Interviewer: The target is a leucine rich repeat variant from a marine sediment metagenome: MLKDVFKPAASKSNGSKTPKFYNQEKNRCIDDMATHSNAAVRSAIASNDHTPTKVLVSMLEKEQDKTVLRLAIMNDKMPRKAVAKFVNDESDRRVEWFADDSTMIKHFKQ

The starting minibinder is: SEEAEALLDGAAEMYREARQNPKKIDELIRRYLEKAERVADPDALRRARRELERKRRIANREGNVEASLVLSLVLVILEKVLARR

This is the structural model for those sequences.
């Protein structure tokens, strides 16, 4: 069932250089998606299992959208050290966005 | 349900089109959002979300990064629509 919906087009007529959703030569598409102007695209990267740790940490440092930031912090690959640095940075007011979010508060205290 | 299937079909369409022309991703997002916003039955939205989450877990296990990213994107869109209701 899943394979039918998301398999590449099975037509083998001349698909040896079929364009991919992202450029295969380098993983530039992930970097572009993490800084994309559309928050939905950034959210998709923030919540994805394949997003490199370096990208997630950069998003934590720079992100100004609450939803995207929440997803990045809750990503399993986000290092605990990076979360601790975020929570303890007195100059960074973004932690206040989560003051009423009990799930995030518990996550911060791990 | 027919509405849930339409949302699954829309996700497959986004995957195929994004592979052919990645530069259209903003247009594809808008089209999927419009489709999801037209779904009257919130249970159809929840059923589609459950099935797409299942498909993403499979894509992740199989290492299919392209499918996983598109599924993450459509799930973000569905969550936004559900949150408004």
């Amino acid at each position: 069932m899943l394979k039918d919906v998301f398999k590449p087009a099975a037509s083998k007529s001349n698909g040896s250089k079929t364009p991919k959703f992202y450029n295969q030569e380098k993983n530039r598409c992930i970097d572009d998606m993490a800084t994309h102007s559309n928050a939905a695209v950034r959210s998709a990267i923030a919540s994805n299992d394949h997003t490199p740790t370096k990208v997630l940490v950069s998003m934590l440092e720079k992100e100004q959208d609450k939803t995207v930031l929440r997803l990045a912090i809750m990503n399993d690959k986000m290092p605990r050290k990076a979360v601790a640095k975020f929570v303890n940075d007195e100059s960074d007011r973004r932690v206040e966005w989560f003051a009423d979010d009990s799930t995030m508060i518990k996550h911060f205290k791990q | 349900s027919e509405e849930a299937e339409a949302l699954l079909d829309g996700a497959a369409e986004m995957y195929r089109e994004a592979r052919q022309n990645p530069k259209k991703i903003d247009e594809l997002i808008r089209r999927y959002l419009e489709k999801a916003e037209r779904v009257a039955d919130p249970d159809a939205l929840r059923r589609a979300r459950r099935e797409l989450e299942r498909k993403r877990r499979i894509a992740n296990r199989e290492g299919n990064v392209e499918a996983s990213l598109v599924l993450s994107l459509v799930l973000v869109i569905l969550e936004k629509v559900l949150a408004r209701r």

Designer: All structures and outcomes here are computed, not measured.

Interviewer: What affinity change is expected from the binder replacements Tyr15Trp/Ile58Asn/Leu73Met?

Designer: A large predicted decrease, with no reliable bound structure. In the starting template, Tyr15 rests on target Phe6, Leu73 covers target Ala40 and Ala44, and Ile58 makes no steady contact. Larger or longer side chains may fit poorly, but the three effects cannot be separated.

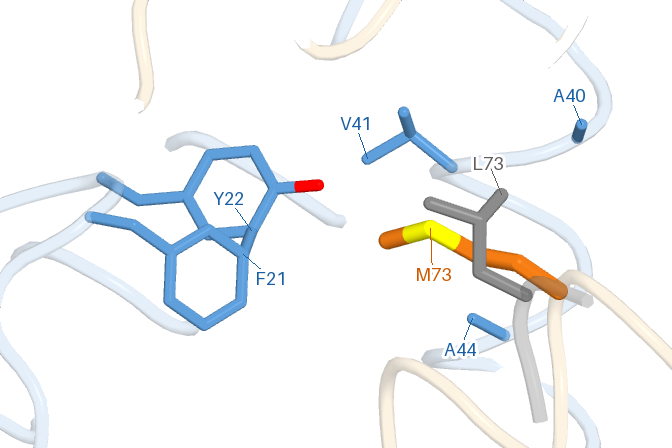
Binder Leu73Met, old side chain gray and new orange, with target residues including Ala40 and Ala44 in blue. Each close-up shows one of several predicted models, with close polar atoms joined by dashes; the text counts only contacts that most of the models share.

Interviewer: Is binding lower or higher after Leu69Phe?

Designer: Essentially the same, by prediction, so the template stays. Leu69, on helix 4, lies against target Asn48; phenylalanine instead reaches target Phe21, Tyr22, Ala44 and Ile45. The ring may simply trade one useful contact for others.

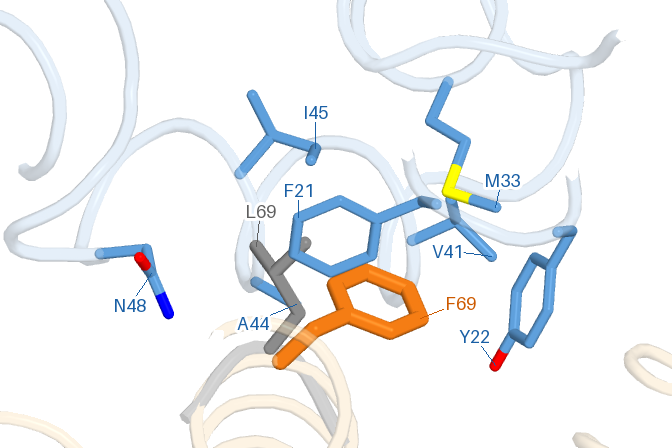
Binder Leu69Phe with target Phe21, Tyr22, Ala44, Ile45 and Asn48.

Interviewer: Does Pro22Val/Ser72Leu/Val76Ile hold the target as well as before?

Designer: No, it is predicted to hold far less well, and its placement is uncertain. The template's loop residue Pro22 meets target Phe21, and Val76 meets target Ala40 and Ser43. Ser72 sits against target Ala44 and hydrogen-bonds to target Asn48. Leucine cannot make that bond, which is one plausible cause.

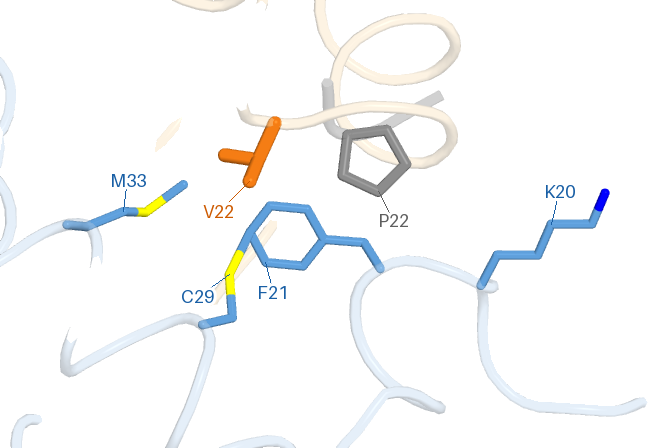
Binder Pro22Val with target Lys20, Phe21, Cys29 and Met33.

Interviewer: What's the likely effect of Arg16Gln/Pro42Val/Arg57Ala?

Designer: A predicted gain in binding, and this becomes the template. Arg16 only grazes target Val5, the other two make no steady contact, and neither do the new residues. Contacts don't explain it. Removing a helical proline or some positive charge might help.

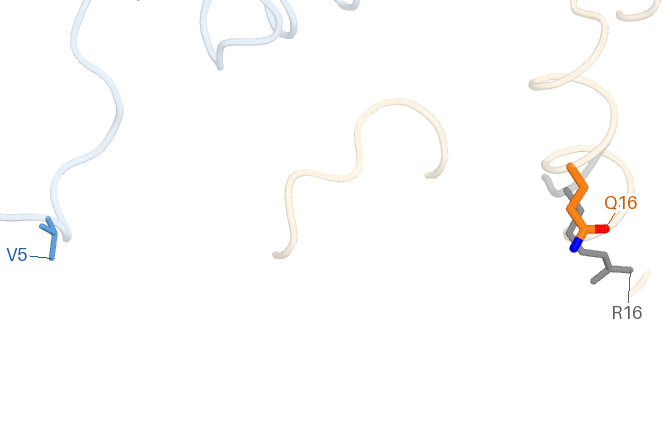
Binder Arg16Gln with target Val5.

Interviewer: Is Asp26Gln/Ile29Val/Arg56Lys a poorer binder than that template?

Designer: Yes, far poorer in prediction, with no dependable docking. On helix 2, Asp26 hydrogen-bonds to target Asn38, while Ile29 brushes target Asn38, Ala40 and Val41. On helix 3, Arg56 just reaches target Ser47. These replacements look mild, but the carboxylate, the isoleucine's bulk or the arginine's tip could each matter.

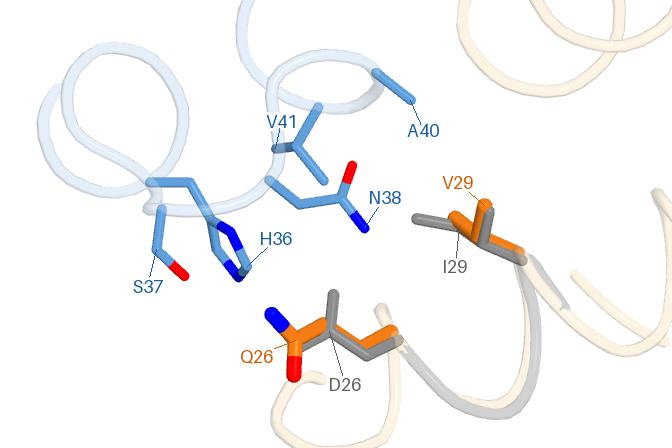
Binder Asp26Gln/Ile29Val with target Asn38, Ala40 and Val41.

Interviewer: Does Arg56Asn alone bind more tightly or more loosely?

Designer: Much more loosely, as modelled. The shorter, neutral asparagine loses the light touch on target Ser47. That seems too little to explain the drop, so arginine's charge or its role within the binder may count.

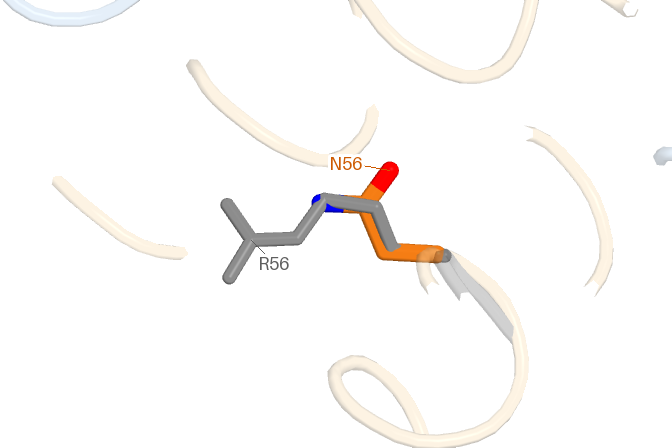
Binder Arg56Asn, with no target residue near enough to draw.

Interviewer: What affinity change is expected for Gln20Ala/Ser68Thr/Leu69Phe?

Designer: A large computed decrease, leaving no trustworthy complex. Gln20 has no steady target partner, Ser68 hydrogen-bonds to target Asn48 through backbone and side chain, and Leu69 now meets target Met33 and Asn48. Leu69Phe alone is neutral on the earlier template, so threonine's extra methyl is a suspect, though not isolated.

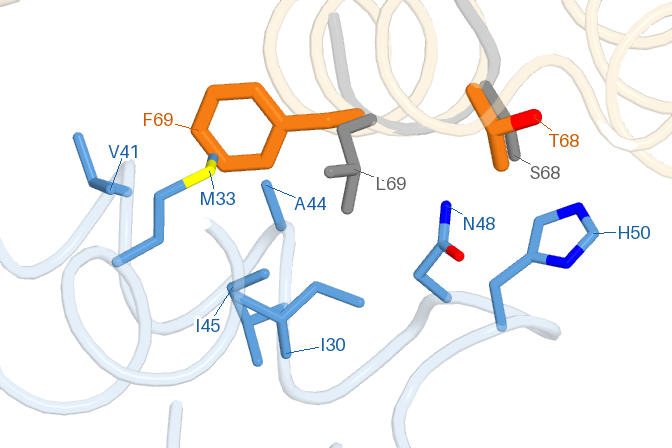
Binder Ser68Thr/Leu69Phe with target Met33, Asn48 and His50.

Interviewer: Is binding lower or higher after Asp26His/Arg56Phe/Leu69Phe?

Designer: Predicted binding is far lower, and the new contacts are unclear. Rings replace the side chains meeting target Asn38, Ser47, Met33 and Asn48. Losing Arg56 could be enough, given Arg56Asn, but histidine may also disturb the hydrogen bond to target Asn38.

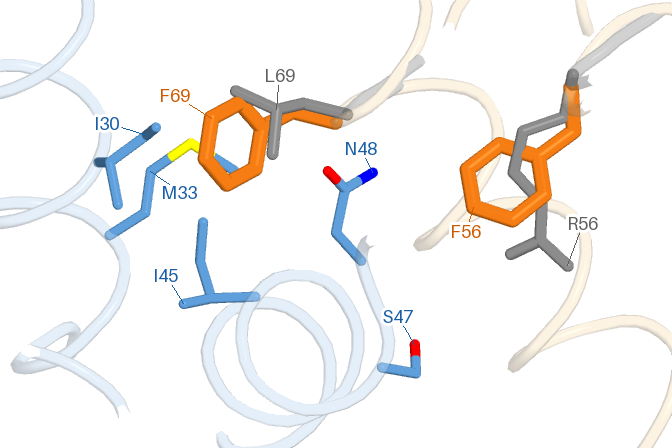
Binder Arg56Phe/Leu69Phe with target Met33, Ser47 and Asn48.

Interviewer: Does Ile29Glu hold on as well as the template?

Designer: No, its modelled hold is much weaker. Where isoleucine only skims target Asn38, Ala40 and Val41, glutamate hydrogen-bonds to that asparagine and presses against that alanine. Closer contacts can mislead: partly burying a charge, or losing hydrophobic support for the helices, may cost more than they return.

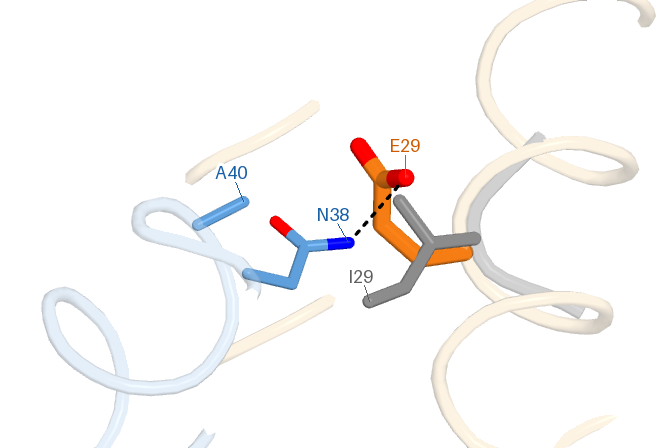
Binder Ile29Glu with target Asn38 and Ala40.

Interviewer: What's the likely effect of Ile77Leu?

Designer: A gain in predicted binding, so it joins the template. Ile77, on helix 4, has no steady target contact, whereas leucine lightly touches target Ala40. Elsewhere, binder Asp9 settles against target Leu2. Leucine generally suits helices better and may subtly improve how the binder sits.

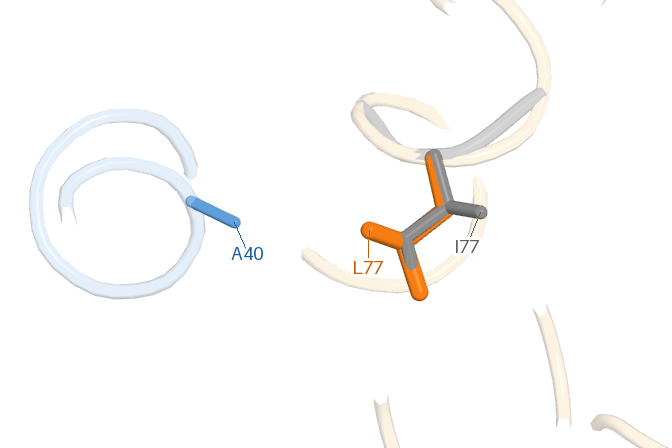
Binder Ile77Leu with target Ala40.

Interviewer: Is Asp9Glu a poorer binder than this template?

Designer: No, it is predicted to be equivalent, and Asp9 stays. Glutamate keeps the charge on helix 1 but only grazes target Leu2, suggesting that close packing there matters little.

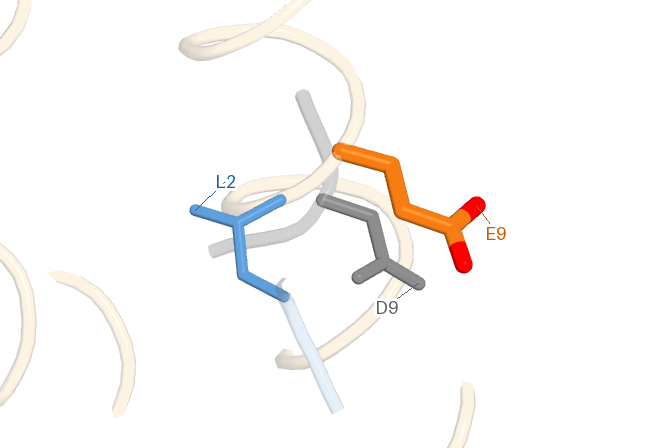
Binder Asp9Glu with target Leu2.

Interviewer: Does Glu62Asn/Ser72Ala/Val76Gln bind more tightly or more loosely?

Designer: Far more loosely, by prediction, with no convincing bound arrangement. Glu62 only brushes target Lys7 and Pro8. Alanine removes the hydroxyl that bonds to target Asn48, and glutamine puts a long polar group where valine fits against target Ala40 and Ser43. Either could hurt; this trial cannot assign blame.

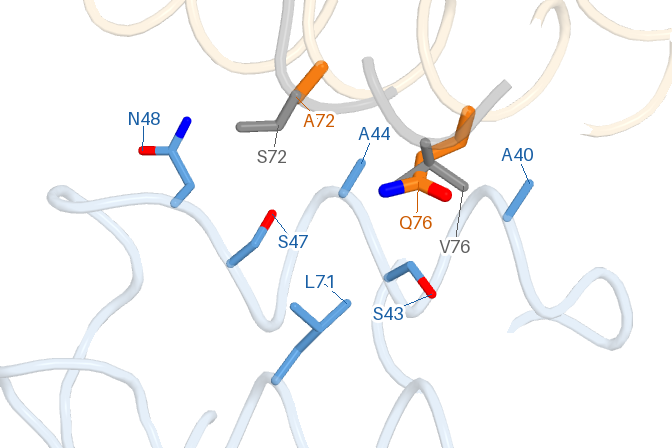
Binder Ser72Ala/Val76Gln with target Ala40, Ser43, Ala44 and Asn48.

Interviewer: What affinity change is expected for Ile29Thr?

Designer: A predicted decrease. Threonine keeps the faint contacts with target Asn38 and Val41, while binder Leu73 gains target Val41 and binder Asp9 loses target Leu2. Together with Ile29Glu, this suggests that position 29 needs hydrophobic bulk.

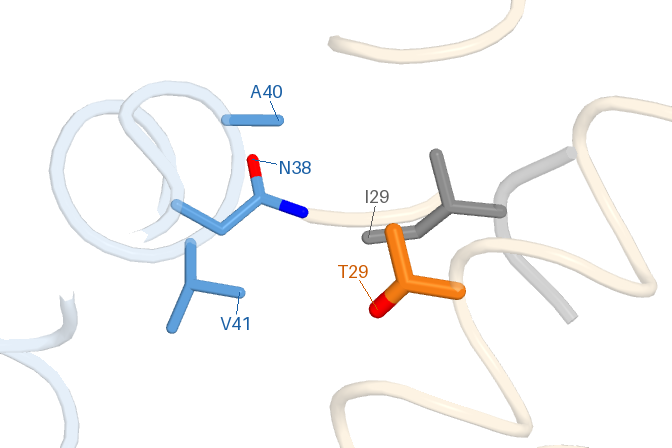
Binder Ile29Thr with target Asn38, Ala40 and Val41.

Interviewer: Is binding lower or higher after Tyr15Trp/Val65Leu/Val76His?

Designer: Much lower, as computed, and the binder cannot be placed reliably. In the template, Tyr15 lies on target Val5 and Phe6, Val65 on target His50, and Val76 on target Ala40 and Ser43. All three grow, so crowding is plausible at any of them.

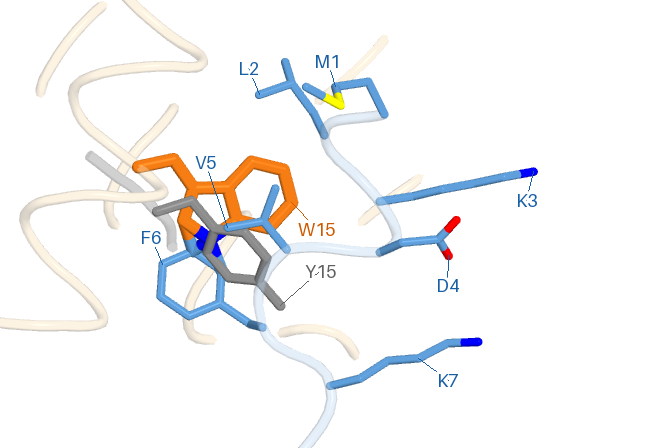
Binder Tyr15Trp with target Leu2, Val5 and Phe6.

Interviewer: Does Tyr15Met/Glu62Gln/Ser72Tyr still hold the target as well?

Designer: No, its expected hold is far weaker, with no clear binding geometry. Methionine removes the ring against target Val5 and Phe6, and glutamine removes a negative charge near target Lys7. Tyrosine is probably too large for serine's place beside target Ala44 and Asn48, though any of these could contribute.

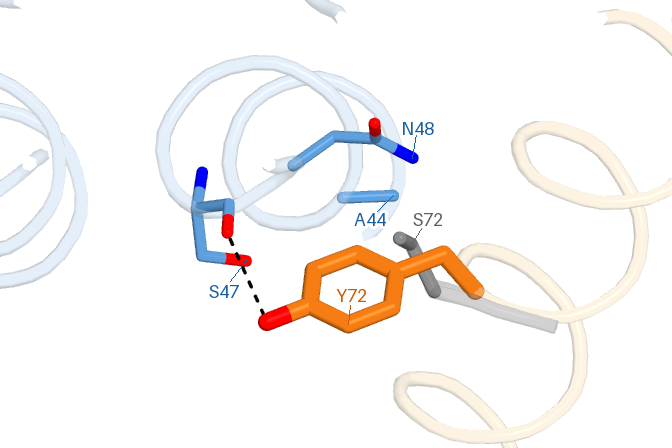
Binder Ser72Tyr with target Ala44, Ser47 and Asn48.

Interviewer: What's the likely effect of Ala18Phe?

Designer: No real change in predicted binding, so the template stays. Ala18, on helix 1, has no steady contact here. Phenylalanine reaches target Met33, a suitable hydrophobic partner, but binder Lys55 loses its packing against target Phe6. The two may cancel.

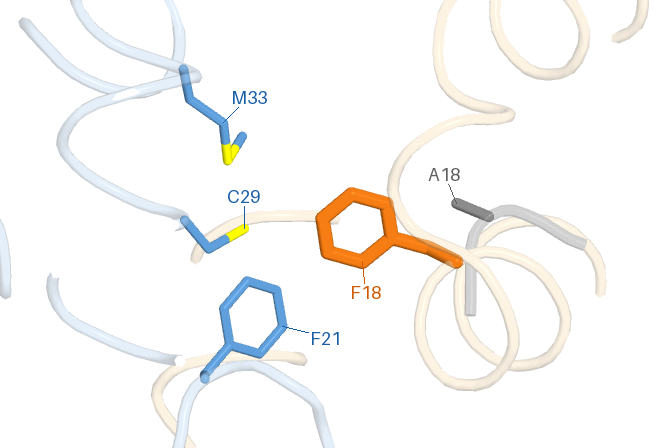
Binder Ala18Phe with target Phe21, Cys29 and Met33.

Interviewer: Which design is best overall?

Designer: The one carrying Arg16Gln/Pro42Val/Arg57Ala/Ile77Leu, which has a confidently modelled interface and is predicted to bind far better than the start: SEEAEALLDGAAEMYQEARQNPKKIDELIRRYLEKAERVADVDALRRARRELERKRAIANREGNVEASLVLSLVLVLLEKVLARR

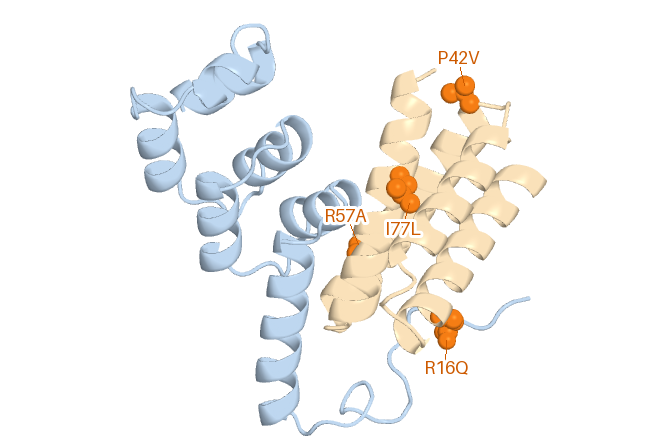
The final complex, target pale blue and binder pale orange, with side chains that differ from the start as orange spheres.

Interviewer: What does this target want from a binder?

Designer: The predictions favor a closely fitting helix 4. Small hydroxyl residues, Ser68 and Ser72, bond to target Asn48, while aliphatic Leu73 and Val76 cover target Ala40, Ser43 and Ala44. Binder Ala12, Tyr15, Ala67 and Leu71 offer a largely nonpolar surface to target Val5 and Phe6. Polar partners complete the interface: binder Asp26 for target Asn38, and binder Asn60 for target Asp49 and His50.

They also favor keeping the binder's hydrophobic Ile29 and long, charged Arg56, despite their faint contacts. The predicted gains come from positions with little direct contact, while rings added at binder position 18 or 69 bring none. Avoid polar residues at 29 and, more tentatively because those replacements come only in groups, extra bulk at 15, 68, 72 and 76 or loss of the Ser72 hydroxyl.